Designing a minibinder against a WXG100 family protein

A lone tryptophan, carried on a loop between two helices, marked one end of the binding site on the target, a WXG100 family type VII secretion target protein from Streptosporangiaceae. From there a largely nonpolar strip ran along the helices, bordered by arginines and glutamates. The starting binder had 71 residues, folded as two helices joined by a short loop. All structures and binding effects described here were computed, and however reasonable they look, none was measured.

Target sequence: MTREQVEQALRRAERLADQARTSLDRAVALMSQNVWTGPAAQRFGHELTGQRQVLLTACTEAVDELRALLARTPMDNPG

Starting binder sequence: SLEEKIANLKEKAETLEEFIEALKELLEIAREIGKKKFEKVFKNFIEFLKDAKEEVEEAIEEVKEELAAEQ

Structure prediction before any mutation:
Amino acid sequence: MTREQVEQALRRAERLADQARTSLDRAVALMSQNVWTGPAAQRFGHELTGQRQVLLTACTEAVDELRALLARTPMDNPG
Amino acid sequence: SLEEKIANLKEKAETLEEFIEALKELLEIAREIGKKKFEKVFKNFIEFLKDAKEEVEEAIEEVKEELAAEQ
Repeated sequence: MTREQVEQALRRAERLADQARTSLDRAVALMSQNVWTGPAAQRFGHELTGQRQVLLTACTEAVDELRALLARTPMDNPG
Repeated sequence: SLEEKIANLKEKAETLEEFIEALKELLEIAREIGKKKFEKVFKNFIEFLKDAKEEVEEAIEEVKEELAAEQ
């Protein structure tokens, strides 16, 4: 990958990670409204809460891996 | 009201779909950078959310049947 391709992938990953976190927070908030209830809703709420950190960690690590790749890619676009 | 329940459940289904779409894009990025660990996490989450969306859609149909029975 060129440096420009890595930079574009990093910016895209940062946007998508933020979208995923926002969507996760919205889903958690919707579960708190108690409109959908019963055993299926309880299983989903439990699984979502238990899996939240796994998702956020994967997003953070993916972004960090792209930042590390950028640092290893030769700089040929100064400022 | 049952109509409000349907609207709120539809909003949940739409939120889950948006979440799934964002994760599909992240899965593509994980594939491009060759990180199998991240691919597995995103793929598993997508499947979990698809199952949850199906359950919400089933709940919508149950409320619709209940609404029809009241009218």

In the starting model, that tryptophan, target W36, lay against binder residues L9, K12, E55 and V56. The binder's first helix ran past target L30, R26, L16 and R12, and its second helix returned along target E61, A58, L55 and F44. Each variant was made from the current lead, meaning the best design so far, and was compared with it.

1. The edits F42I, F48I and A69E, made together in the second helix, were predicted to diminish binding. Binder F42 had rested on target L55, A58 and C59, and binder F48 on target F44, E47 and L48, while A69 had made no lasting contact. The variant could not be placed reliably on the target. Isoleucine is smaller than phenylalanine and may have covered these patches poorly, although no single edit could be blamed. The starting design remained the current lead.

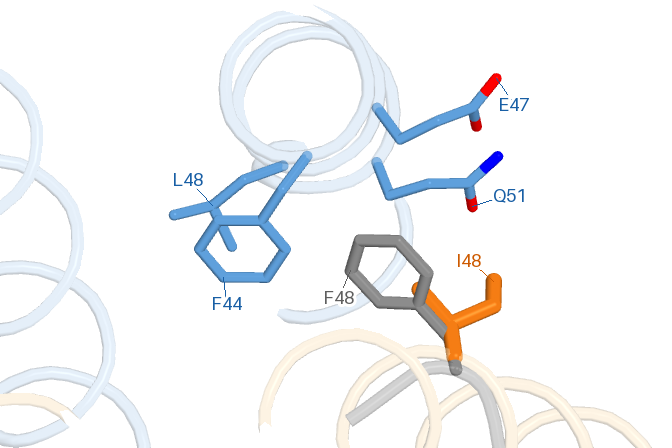
Binder edit F48I, overlaid on the earlier pose, with the old side chain in gray, the new one in orange and target F44, E47, L48 and Q51 in blue. Only one of the repeated predictions is pictured each time, with dashes for its possible hydrogen bonds; the discussion ignores those that don't recur across predictions.

2. With A52V, predicted binding was weaker, and the edit was dropped. The alanine, in the binder's second helix, had sat against target F44, and no dependable arrangement emerged for the valine. Its extra methyl groups may have crowded a close fit, and its branching next to the backbone also suits a helix less well.

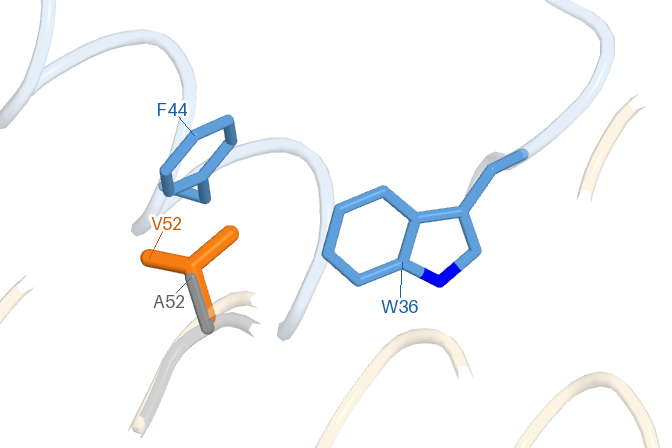
Binder edit A52V, overlaid on the earlier pose, beside target W36 and F44.

3. F19Q, in the first helix, was predicted to diminish binding. The binder's phenylalanine had reached target S23, L24 and L55, spanning both target helices, whereas the variant's position was uncertain. A polar amide was probably a poor partner for those leucines, since it gives up hydrogen bonds to water when buried. The current lead kept F19.

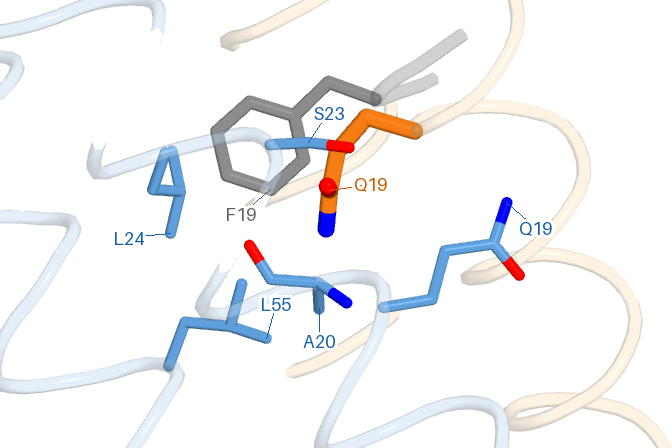
Binder edit F19Q among target Q19, A20, S23, L24 and L55.

4. Predicted binding was weaker after L26V, which was not retained. Binder L26, in the first helix, had leaned on target L16, and the new contacts could not be established. Valine is also hydrophobic but is shorter and less favorable in a helix, so the result suggested that nonpolar character alone was not enough here.

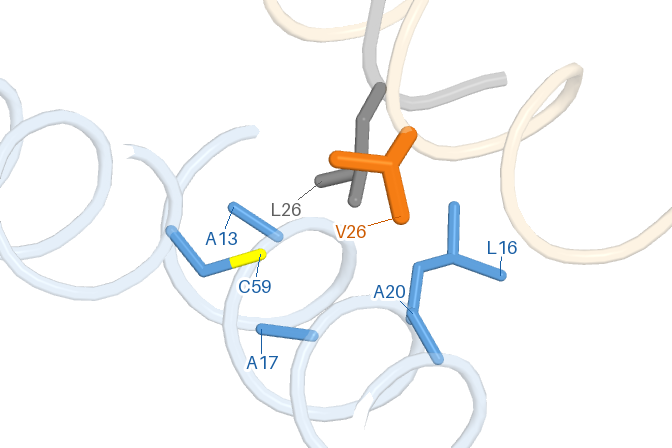
Binder edit L26V near target A13, L16, A17, A20 and C59.

5. The combination of E18R, I29H and F38L was predicted to diminish binding and was set aside. Binder E18 had formed a salt bridge with target R26, binder I29 had lain against target R12, A13 and L16, and binder F38 had covered target E61, A62 and E65. No trustworthy complex was obtained. Repulsion between arginines, or a polar histidine on a partly nonpolar patch, could have contributed, but the three effects could not be separated.

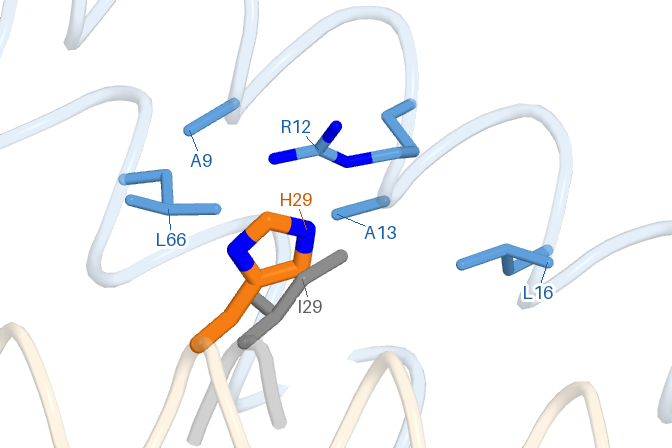
Binder edit I29H with target A9, R12, A13, L16 and L66.

6. For A59M, predicted binding was probably weaker, and the current lead stayed as it was. Binder A59, in the second helix, had only grazed target W36. The longer methionine gave no well-defined complex, so the contacts offered little explanation for this uncertain result.

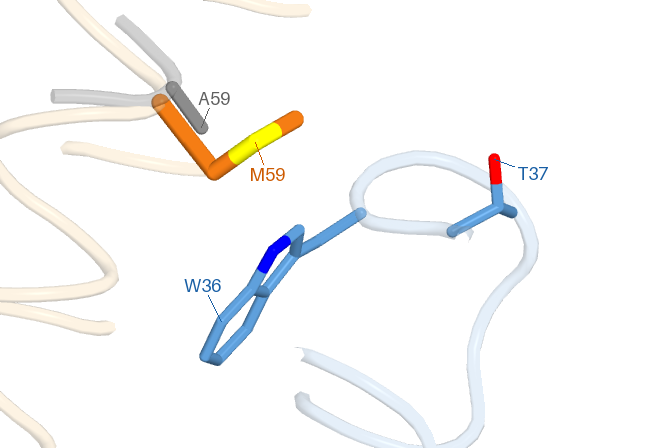
Binder edit A59M next to target W36 and T37.

7. L23N was predicted to diminish binding and was discarded. From the binder's first helix, L23 had touched target L55, a residue also contacted by binder F19, F42 and F45. The variant had no clear placement. A short, polar asparagine, which also forms helices less readily, probably disturbed this hydrophobic cluster.

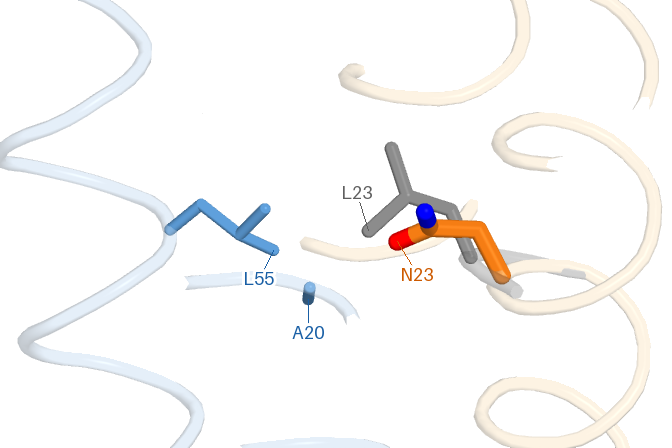
Binder edit L23N facing target A20 and L55.

8. The edit E25D gave weaker predicted binding, so glutamate stayed. Binder E25, in the first helix, had made a salt bridge with target R12 while lying against target L16. Aspartate keeps the charge on a chain one carbon shorter. Reduced reach or lower helix stability may have mattered in this particular design, but without a reliable model of the complex neither could be confirmed.

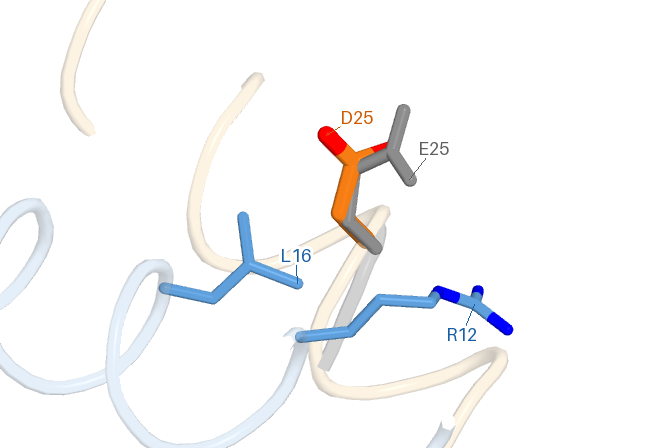
Binder edit E25D beside target R12 and L16.

9. E25V, at the same position, was predicted to diminish binding and was not kept. The variant's contacts were unresolved. Valine might still have touched target L16, but it had no charge to pair with target R12, and loss of that salt bridge was a plausible cost.

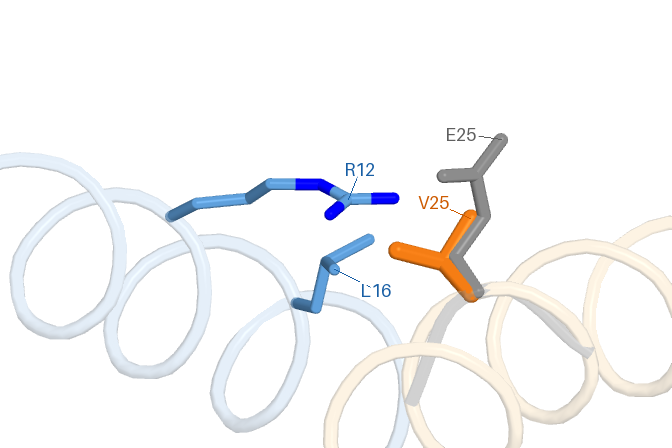
Binder edit E25V, overlaid on the earlier pose, with target R12 and L16.

10. F38P was predicted to boost binding greatly. Near the start of the binder's second helix, the phenylalanine had lain across target E61, A62 and E65, whereas the proline settled against target A58. Binder I33 gained contacts with target A62 and E65, while binder L23 lost touch with target L55 and binder K35 lost its salt bridge to target E65. Proline disrupts the middle of a helix but is often well suited to its first turn. It may have steadied this end of the hairpin while removing a bulky ring from an acidic surface. This variant became the current lead.

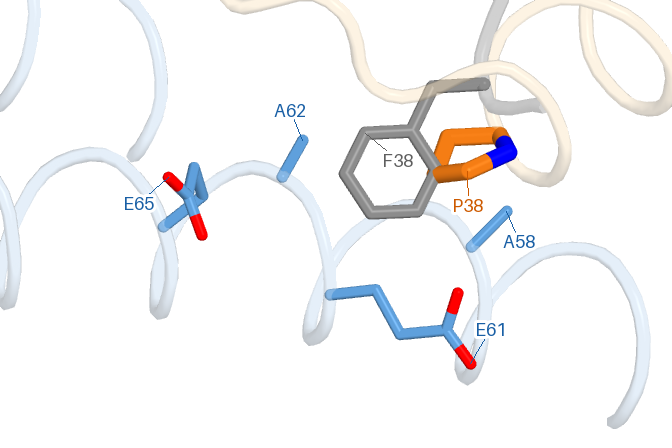
Binder edit F38P near target A58, E61, A62 and E65.

11. With F42W, L49F and A52V together, predicted binding was far weaker, and none was carried forward. Binder F42 had contacted target L55, A58 and C59, binder A52 had met target F44, and L49 had lacked a consistent partner. The variant could not be positioned with confidence. All three edits enlarged side chains on the second helix, which suggested overcrowding. A52V had been unfavorable alone in the starting design, but its share of this loss was unknown.

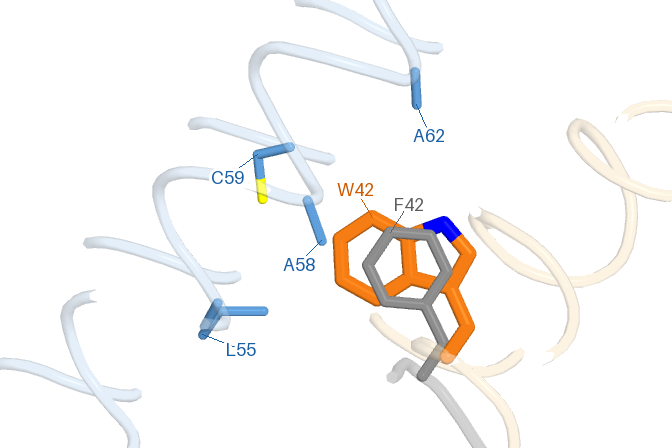
Binder edit F42W against target L55, A58, C59 and A62.

12. Predicted binding was stronger with K35A, in the binder's connecting loop. The lysine had still rested on target E65, though without its earlier salt bridge, and the alanine only brushed that residue. Binder P38 added contacts with target E61 and A62, while binder I33 lost those with target A62 and E65, and binder A22 parted from target Q19. Trimming a long, flexible side chain may have let the start of the second helix seat more closely. The current lead now carried K35A and F38P.

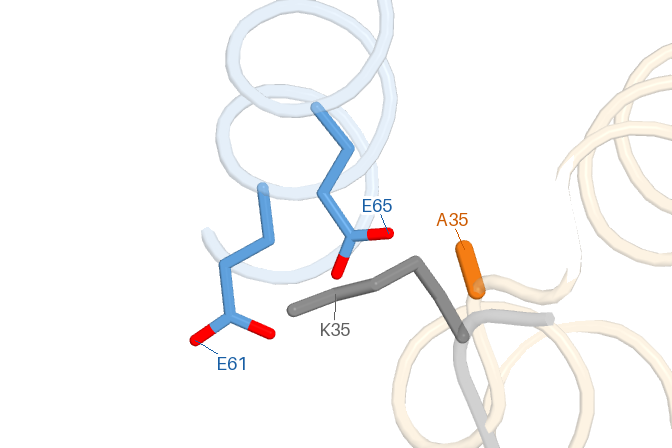
Binder edit K35A beside target E61 and E65.

13. E25D, made this time in the new current lead, left predicted binding essentially unchanged. Aspartate preserved the salt bridge to target R12 and the contact with target L16, and also lay against R12 itself. Elsewhere, binder A22 regained target Q19 and binder E55 touched target F44. The contrast with variant 8 suggested that an edit's cost depended on the rest of the design, with a better seated binder perhaps tolerating the shorter chain. E25 was retained.

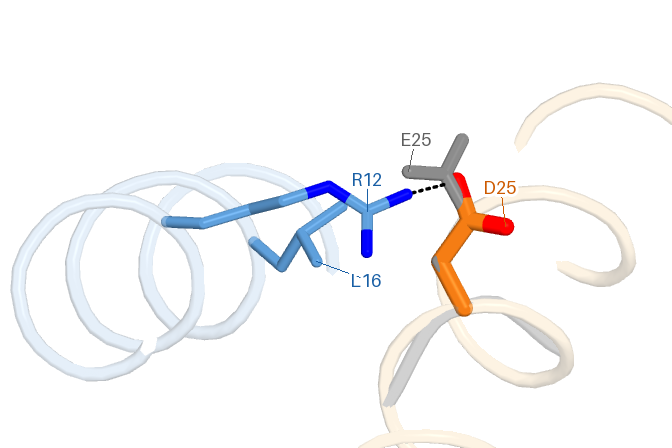
Binder edit E25D with target R12 and L16.

14. E55L, in the second helix, was predicted to diminish binding and was rejected. The binder's glutamate had lain against target W36, and the leucine kept that contact while adding target F44. The contacts therefore did not explain the loss. A charged side chain may have suited the solvent or the neighboring binder residues better, and in any case an added hydrophobic contact did not guarantee an improvement.

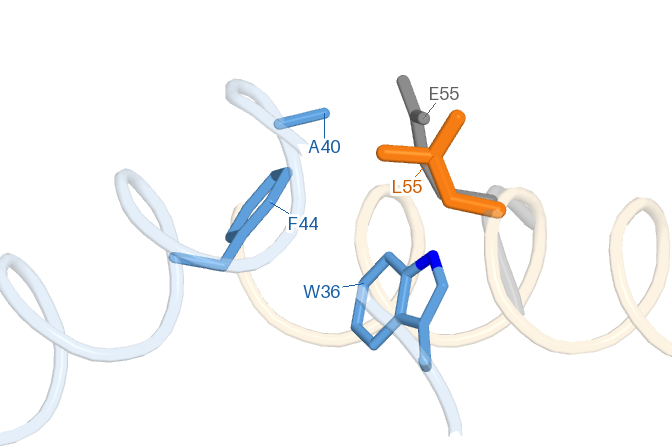
Binder edit E55L near target W36, A40 and F44.

15. After V41E, predicted binding was much weaker. The valine, in the binder's second helix, had contacted target V54 and A58, but the glutamate kept only A58. Binder P38 also lost target A58, although binder K37 gained packing and a salt bridge with target E61. A charge on this nonpolar patch probably cost more than the nearby ion pair returned. The current lead kept V41.

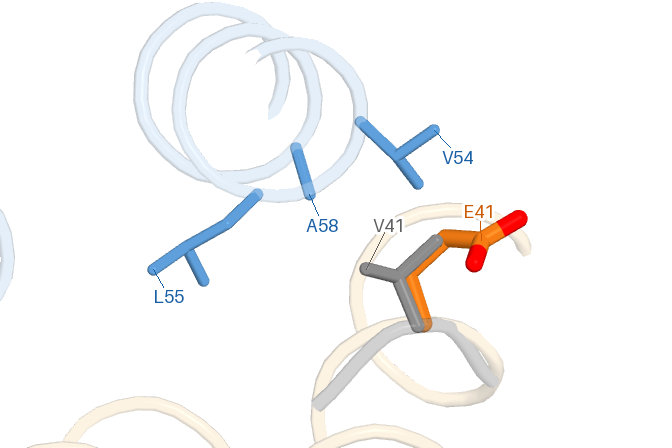
Binder edit V41E facing target V54, L55 and A58.

16. The edits K12L, E18N and F19L, made together in the first helix, were predicted to boost binding greatly, and all were adopted. Binder K12 had touched target L30 and hydrogen-bonded to its backbone. L12 gave up that bond but nestled among target L30, M31, V35 and W36. Binder E18 had by then only skimmed target S23 and R26, and N18 skimmed just S23. Binder L19 kept the phenylalanine's contacts with target A20, S23 and L24 but not target L55, which binder L23 now touched again. Binder T15 exchanged target L30 for S23, and binder A22 met target A20. Broader nonpolar packing near the tryptophan and a closer fit of the helix were plausible causes, but no edit was tested alone.

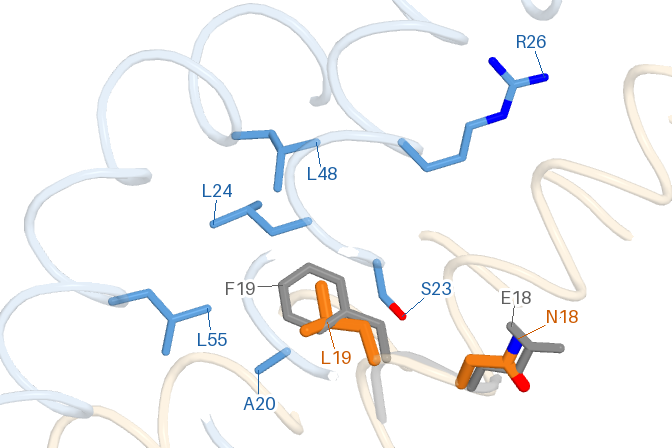
Binder edits F19L and E18N with target A20, S23, L24, R26, L48 and L55.

Variant 16 was the best design overall. It carried K12L, E18N, F19L, K35A and F38P, its interface was modelled with confidence, and its predicted binding was far stronger than that of the starting design.

Final binder sequence: SLEEKIANLKELAETLENLIEALKELLEIAREIGAKKPEKVFKNFIEFLKDAKEEVEEAIEEVKEELAAEQ

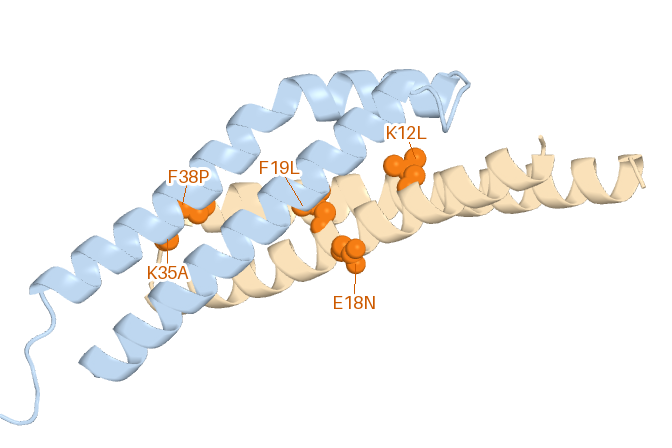
The whole final complex, with the target in pale blue, the binder in pale orange and the side chains that differ from the start as orange spheres.

Against this target, the predictions favored a continuous, closely fitted nonpolar face. Binder L9, L12, E55 and V56 gathered around target W36, and binder L16, F48, L49 and A52 covered target F44. Binder L23, V41, F42 and F45 converged on target L55, while binder L26 and I29 lay on the patch around target A13 and L16. Several of these positions were never edited, so their roles rested on the model alone. Leucines at binder positions 12 and 19 were favored as a set with asparagine at 18. Near the binder's turn, the predictions preferred compact residues, proline at 38 and alanine at 35, each supported by a single edit. At the rim, acidic side chains met the target's arginines, with binder E25 and E28 pairing with R12 and binder E11 with R26.

The predictions disfavored polar or charged replacements at binder positions 19, 23 and 41, a shorter side chain at 26, and added bulk at 52 and probably 59. They also disfavored the nonpolar replacements tried for binder E25 and E55. The preferred binder thus placed hydrophobic side chains of fitting size along the center of the site, kept its turn compact, and retained glutamates at the edges.